# Which changes improve a nanobody against the B12-binding N-terminal domain-containing protein?

Target, B12-binding N-terminal domain-containing protein from Alkalibaculum: MIDYEGFSKALGKLHEEEALRLAHEFINSDPNEEEEKLFMKAAQNGIDTVAEQFEMRKYSVGELIYAKEILSQIMDMILPKMHAVES

Starting nanobody, the first baseline: QVQLQESGGGLVQPGGSLRLSCAASGSIPSKNLMGWYRQAPGKQREPVAISSTDGETYYAEPVKGRFTISRDNAQNKVYLQMNSLKPEDTAVYYCWLDAVRSPFGSWGQGTQVTVSS

Predicted structure:
Amino acid sequence: MIDYEGFSKALGKLHEEEALRLAHEFINSDPNEEEEKLFMKAAQNGIDTVAEQFEMRKYSVGELIYAKEILSQIMDMILPKMHAVES
Amino acid sequence: QVQLQESGGGLVQPGGSLRLSCAASGSIPSKNLMGWYRQAPGKQREPVAISSTDGETYYAEPVKGRFTISRDNAQNKVYLQMNSLKPEDTAVYYCWLDAVRSPFGSWGQGTQVTVSS
Repeated sequence: MIDYEGFSKALGKLHEEEALRLAHEFINSDPNEEEEKLFMKAAQNGIDTVAEQFEMRKYSVGELIYAKEILSQIMDMILPKMHAVES
Repeated sequence: QVQLQESGGGLVQPGGSLRLSCAASGSIPSKNLMGWYRQAPGKQREPVAISSTDGETYYAEPVKGRFTISRDNAQNKVYLQMNSLKPEDTAVYYCWLDAVRSPFGSWGQGTQVTVSS
């Protein structure tokens, strides 16, 4: 079972280890295209949270970069295995 | 779509200086982050210096006090003044632009910086 809300929350709070764990569980579940779409939406929701914190000055530029690095690492792990990598 | 073009790389002696430039063109978000990452052979890509459109900056610890980022919001350009260069600064430097709310940023092609005695 894929924990989309848990992933969004972990990413939004910069909880790197939890976000990586949940992304690993997602890709190892052999997700279908709908599950992949939902996971990507969860990633966007997490980034929206980080952006809100940055805009409110609660997160620094460094924290925003950290969130982007976490997501980049996750995308490097999952995108090669996903069905929706068509151009 | 955003296109990024770096310039200013090259070969320099230890202690020397270089100035990198990056120009962004295309559909550029009014609020963004721009700056540089670098990647040395066999190492992970790492952030070097990043500036927001409102003037906030980030510097990696190894470059603080030696590198200065500046930006021209009107022209969508950023500059990296690299002083007191060391051999460990040798890397390909990539310009990076991020729309803040986008899950993916945009990357330039990279410019080689080589610091060698």

Structures and outcomes alike are computed, not measured: each change in binding reflects how favorably a structure prediction model rates that variant's interface.

## Y58→E

What happens when an acid replaces the tyrosine at binder position 58 (counting sequentially along the chain)? Y58 sits in CDR2, where its side chain rests against V61, G62 and I65 of the target.

Result: The mutation is predicted to be damaging, so the baseline stays. E58 still reaches the target's V61 and G62 but loses I65, and the binder's P47 loses I65 too. A likely reason is that a charged side chain is a poor partner for greasy valine and isoleucine.

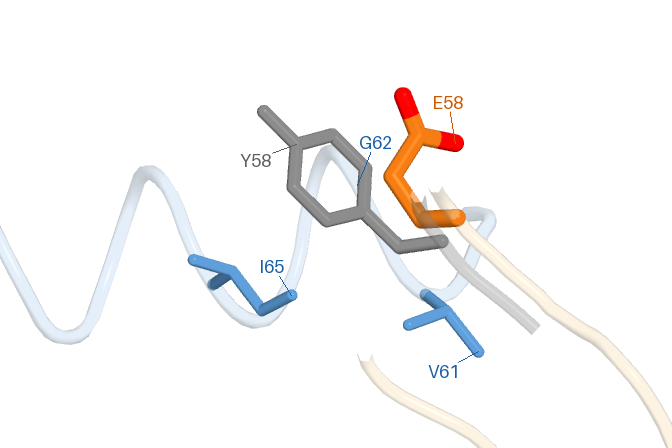
Y58→E beside the target's V61, G62 and I65, with the old side chain in gray, the new one in orange and the target's residues in blue. Only one of the repeated predictions is pictured each time, with dashes for its possible hydrogen bonds; the text goes by what most predictions agree on, which may be fewer bonds.

## Y58→F with W96→D

Can position 58 give up its hydroxyl while position 96, in CDR3, trades an aromatic ring for an acid? In the baseline, Y58 touches the target's V61, G62 and I65, and W96 also lies against I65.

Result: Together, the two mutations are predicted to be severely damaging, and the candidate is dropped. F58 keeps all three of its neighbors, but D96 has no steady target contact. The binder's D54 also loses its salt bridge with the target's R57, and V100 its backbone hydrogen bond to K68. Losing a large hydrophobic side chain at 96 may explain much of this, though the pair alone cannot prove it.

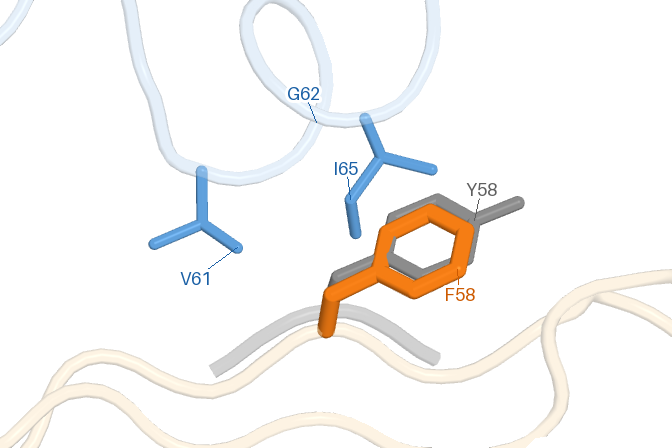
Y58→F from the paired candidate, near the target's V61, G62 and I65.

## L33→M

Does a longer, more flexible hydrophobic side chain suit position 33? L33, in CDR1, nestles against V61 and L64 of the target.

Result: This one is predicted to be damaging, and L33 remains. M33 holds on to the target's L64 but no longer meets V61. Methionine is hydrophobic as well, so polarity is not the issue; the lost contact with V61 is the visible difference.

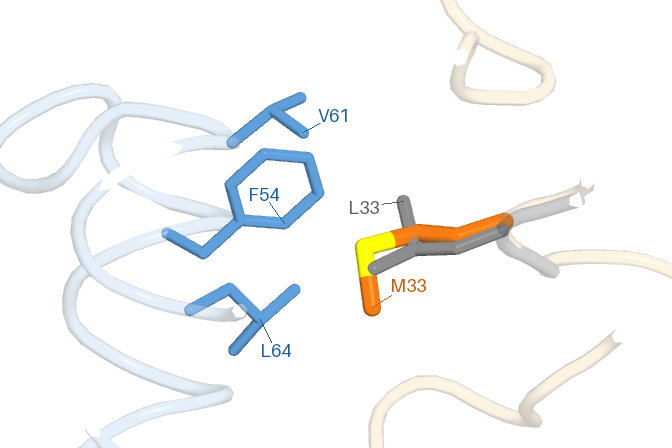
L33→M near the target's F54, V61 and L64.

## I50→Y with S102→L

What if CDR2 gains a ring at position 50 while CDR3 gains a bulky hydrophobic side chain at 102? I50 lies against the target's V61 and I65, while S102 uses its backbone to hydrogen-bond to K68.

Result: The pair is predicted to be severely damaging, and the baseline is unchanged. The model does not place either new residue reliably, so their contacts cannot be read. Both side chains are much larger than the ones they replace, and crowding is a plausible cause, but the share owed to each mutation is unknown.

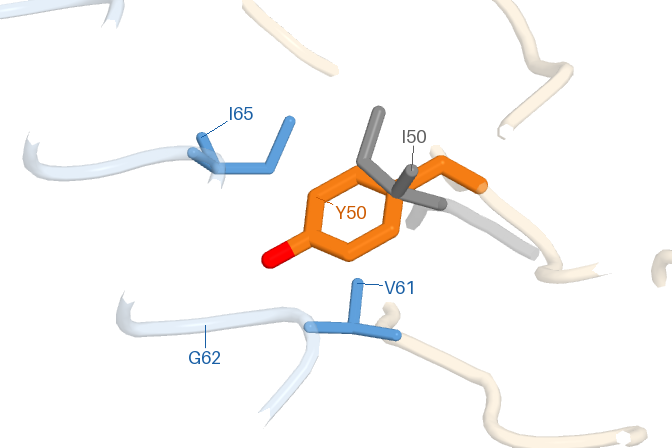
I50→Y near the target's V61, G62 and I65.

## S102→G

Is the side chain of S102 needed? This CDR3 residue meets the target's K68 through its backbone.

Result: Removing the side chain is predicted to be tolerated, with no clear gain, so the baseline keeps its serine. G102 makes the same backbone hydrogen bond to K68. Nearby, the binder's R101 exchanges a salt bridge with the target's D48 for one with E52. Since the contact at 102 comes from the backbone, the serine's hydroxyl is probably dispensable.

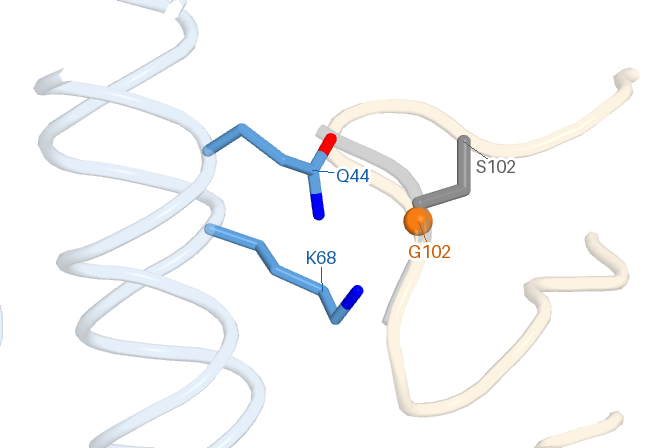
S102→G near the target's Q44 and K68.

## Y58→A

How much of the tyrosine at 58 can be cut away? The baseline residue covers the target's V61, G62 and I65, and alanine leaves only a methyl group.

Result: Trimming this far is predicted to be damaging, and Y58 stays. A58 touches V61 alone. The small side chain probably leaves too little surface to cover G62 and I65.

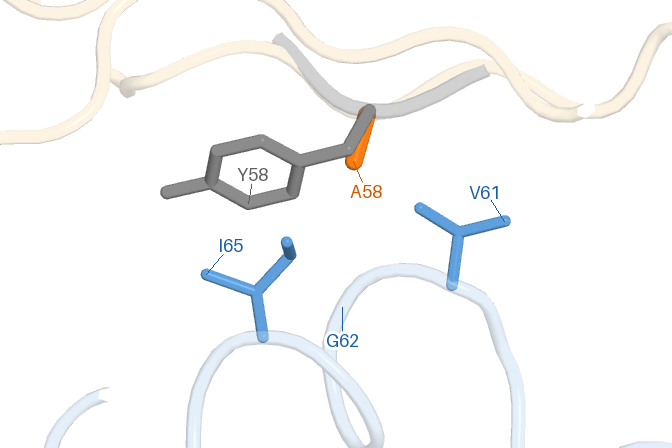
Y58→A near the target's V61, G62 and I65.

## L33→F

Would an aromatic ring at position 33 fill the CDR1 contact better? L33 begins with the target's V61 and L64 as neighbors.

Result: The mutation is predicted to be severely damaging, and the baseline holds. Yet F33 keeps both neighbors and adds the target's F54, while the backbone hydrogen bond to K68 passes from the binder's V100 to A99. The contacts do not explain so large a drop; strain from the bulkier ring is one possibility.

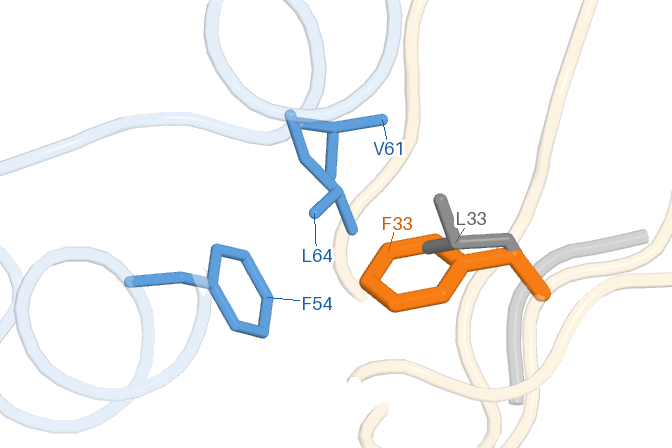
L33→F near the target's F54, V61 and L64.

## Y58→F

What does the hydroxyl of Y58 contribute when nothing else changes? The ring faces the target's V61, G62 and I65.

Result: Its loss is predicted to be tolerated, and the baseline remains as it was. F58 touches the same three residues. The ring therefore seems to matter more than the hydroxyl, which also suggests that W96→D carried most of the harm in the earlier pair.

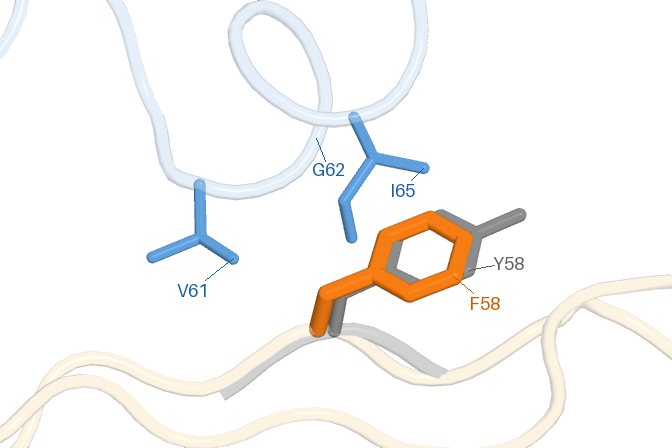
Y58→F on its own, near the target's V61, G62 and I65.

## R101→Y with S102→G

Can a neutral aromatic residue replace the arginine at 101, with glycine beside it? R101, in CDR3, forms salt bridges with the target's D48 and E55, touches A51, and hydrogen-bonds to Q44 through its backbone. S102 offers its backbone to K68.

Result: The pair is predicted to be advantageous and becomes the new baseline. Y101 lies along the target's D48, A51, E52 and E55, with a hydrogen bond to E55. G102 bonds through its backbone to D48 and K68, and the binder's K31 gains a salt bridge with E55. Tyrosine can combine ring contact with hydrogen bonding, which may suit this mixed surface. S102→G alone made little difference, so R101→Y probably matters here, though it is never tried by itself.

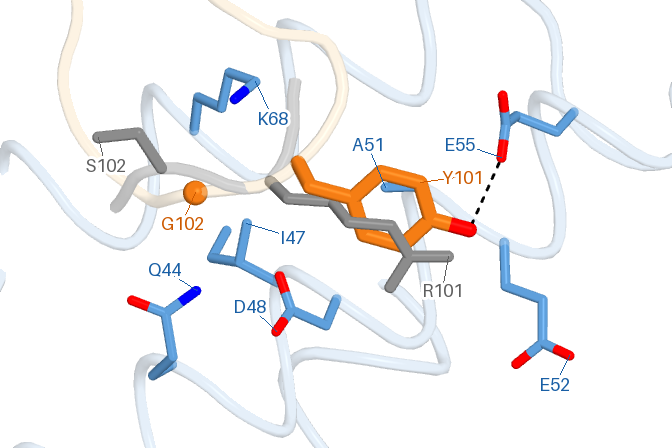
R101→Y and S102→G near the target's Q44, I47, D48, A51, E52, E55 and K68.

## A99→G

Does position 99 need even a methyl group? In the new baseline, A99 in CDR3 contacts the target only by a backbone hydrogen bond to K68.

Result: Glycine is predicted to be advantageous here and is carried forward. G99 keeps the same hydrogen bond, so the listed contacts do not account for the gain. Glycine's greater backbone freedom may help the loop settle.

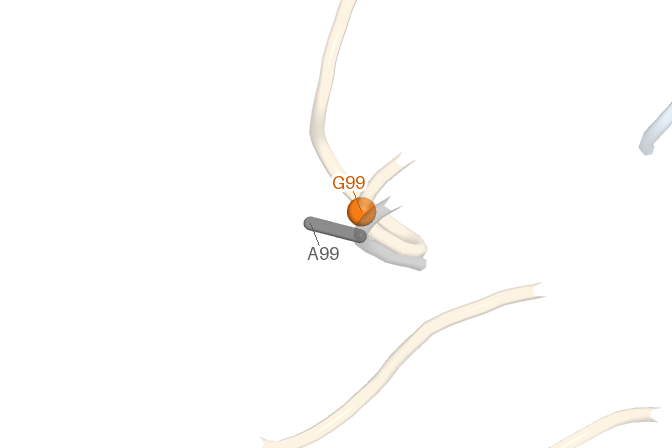
A99→G, where no target residue is close enough to be drawn.

## D98→Q

Can a neutral amide stand in for the acid at 98? D98, in CDR3, lies against the target's K68 and forms a salt bridge with it.

Result: The swap is predicted to be damaging, so D98 stays. Q98 still touches K68, but the salt bridge is gone. Elsewhere, the binder's I50 loses V61 and W96 loses I65, while E56 gains V61. The simplest reading is that a positively charged lysine favors a negative partner.

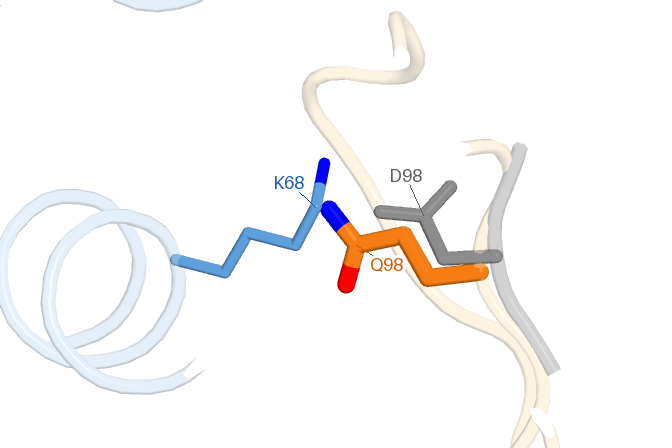
D98→Q near the target's K68.

## P103→L

What does a flexible hydrophobic side chain do at position 103? P103, late in CDR3, touches only the target's Q44.

Result: Leucine is predicted to be advantageous, and it joins the baseline. L103 keeps Q44 and adds the target's I47 and L71. The binder's E56 now hydrogen-bonds to the backbone of V61, although I50 and Y58 lose contact with V61, and W96 with I65. Greasy contact with I47 and L71 probably outweighs those losses.

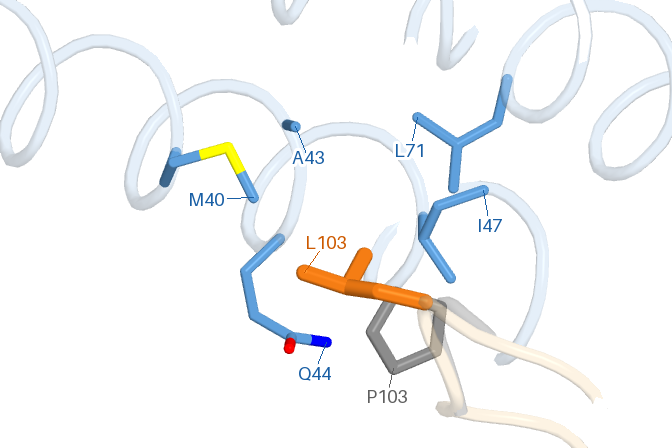
P103→L near the target's M40, A43, Q44, I47 and L71.

## D54→Y

Can a ring at position 54 make more of CDR2? In the current baseline, D54 makes only marginal contact with the target's F54.

Result: The mutation is predicted to be tolerated, but it is not adopted. Y54 rests against the target's F54 and E55 and hydrogen-bonds to E55. These extra contacts bring no clear predicted benefit, and the structure does not show why.

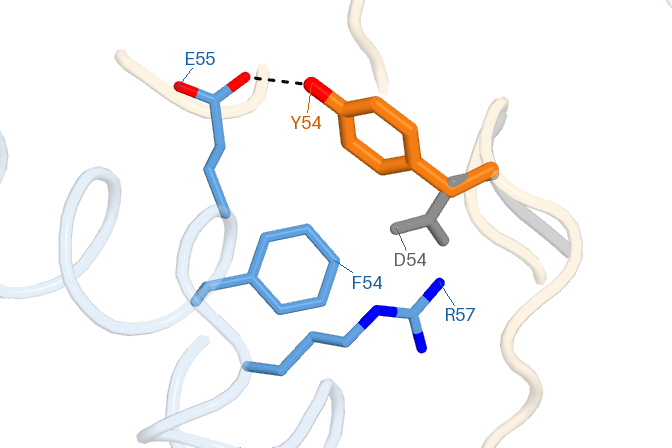
D54→Y near the target's F54, E55 and R57.

## L33→V

Does position 33 accept a smaller hydrophobic residue? L33 now touches the target's L64 and K68.

Result: Valine is predicted to be tolerated, and leucine is retained. V33 only grazes V61 and L64, but the binder's I50 and Y58 regain V61, and W96 regains I65. Those neighbors may compensate for the shorter side chain.

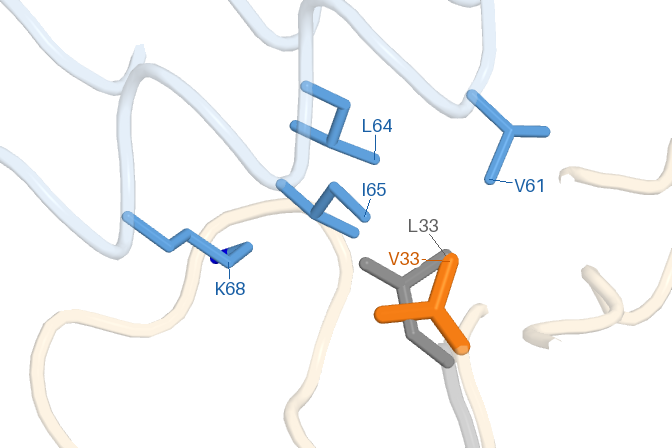
L33→V near the target's V61, L64, I65 and K68.

## S52→W

Is there room for a large ring at position 52? S52, in CDR2, lies at the edge of contact with the target's F54 and V61.

Result: Tryptophan is predicted to be severely damaging, and S52 stays. W52 does settle against F54, but the binder's K31 loses its salt bridge with E55, and L33 its contact with K68. The large side chain probably disturbs its surroundings more than its new contact repays.

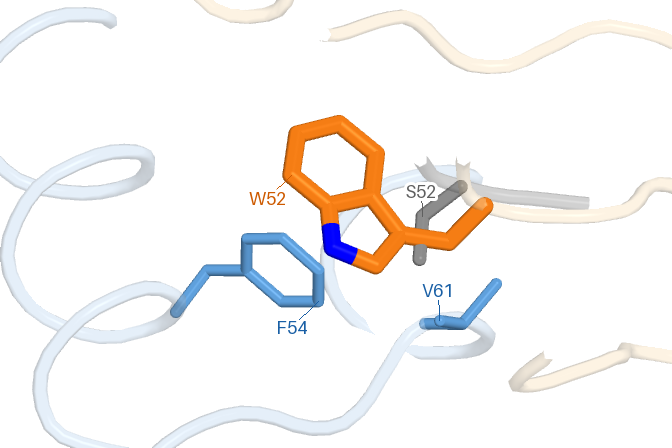
S52→W near the target's F54 and V61.

## I50→W

Could a bigger hydrophobic side chain at 50 strengthen CDR2? I50 currently rests on the target's I65.

Result: The mutation is predicted to be severely damaging, leaving the baseline intact. W50 still meets I65, while the binder's L33 loses K68. As both are hydrophobic, size is the likelier problem, in keeping with the failed pair that included I50→Y.

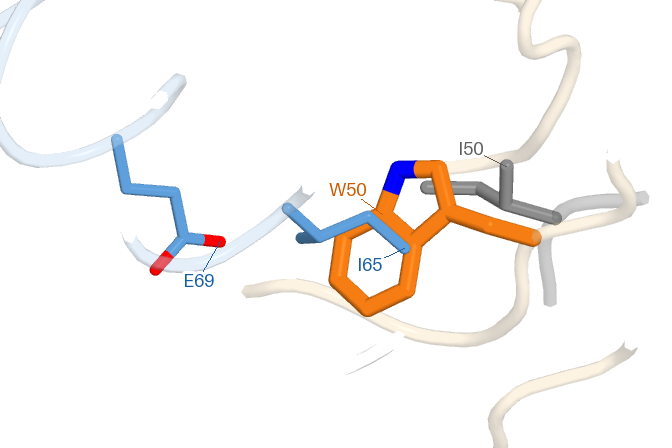
I50→W near the target's I65 and E69.

## Which design leads, and what does this target want?

The best design carries R101→Y, S102→G, A99→G and P103→L, and is predicted to bind far better than the starting nanobody.

Best design: QVQLQESGGGLVQPGGSLRLSCAASGSIPSKNLMGWYRQAPGKQREPVAISSTDGETYYAEPVKGRFTISRDNAQNKVYLQMNSLKPEDTAVYYCWLDGVYGLFGSWGQGTQVTVSS

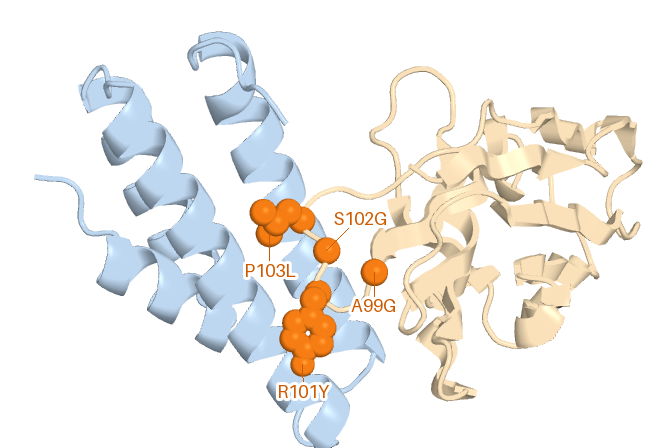
The whole final complex, with the target in pale blue, the binder in pale orange and the side chains that differ from the start as orange spheres.

The predictions favor a CDR3 that mixes charge, rings and grease. D98 should stay acidic to pair with the target's K68. Tyrosine at 101 suits the stretch from D48 to E55, though its gain is seen only alongside G102. Leucine at 103 reaches I47 and L71, and glycine is preferred to alanine at 99. At 102 the backbone does the work, so serine or glycine serves. W96 is best kept, since aspartate there appears only in a failed pair.

In CDR1 and CDR2, fit seems to count for more than bulk. Position 58 wants an aromatic ring, with or without a hydroxyl, and not alanine or glutamate. Position 33 accepts leucine or valine, but not methionine or phenylalanine. Isoleucine suits 50, serine suits 52, and tryptophan should be avoided at both. Position 54 is more forgiving. Added contacts alone are no guarantee: F33, Y54 and W52 all gain some without a predicted improvement.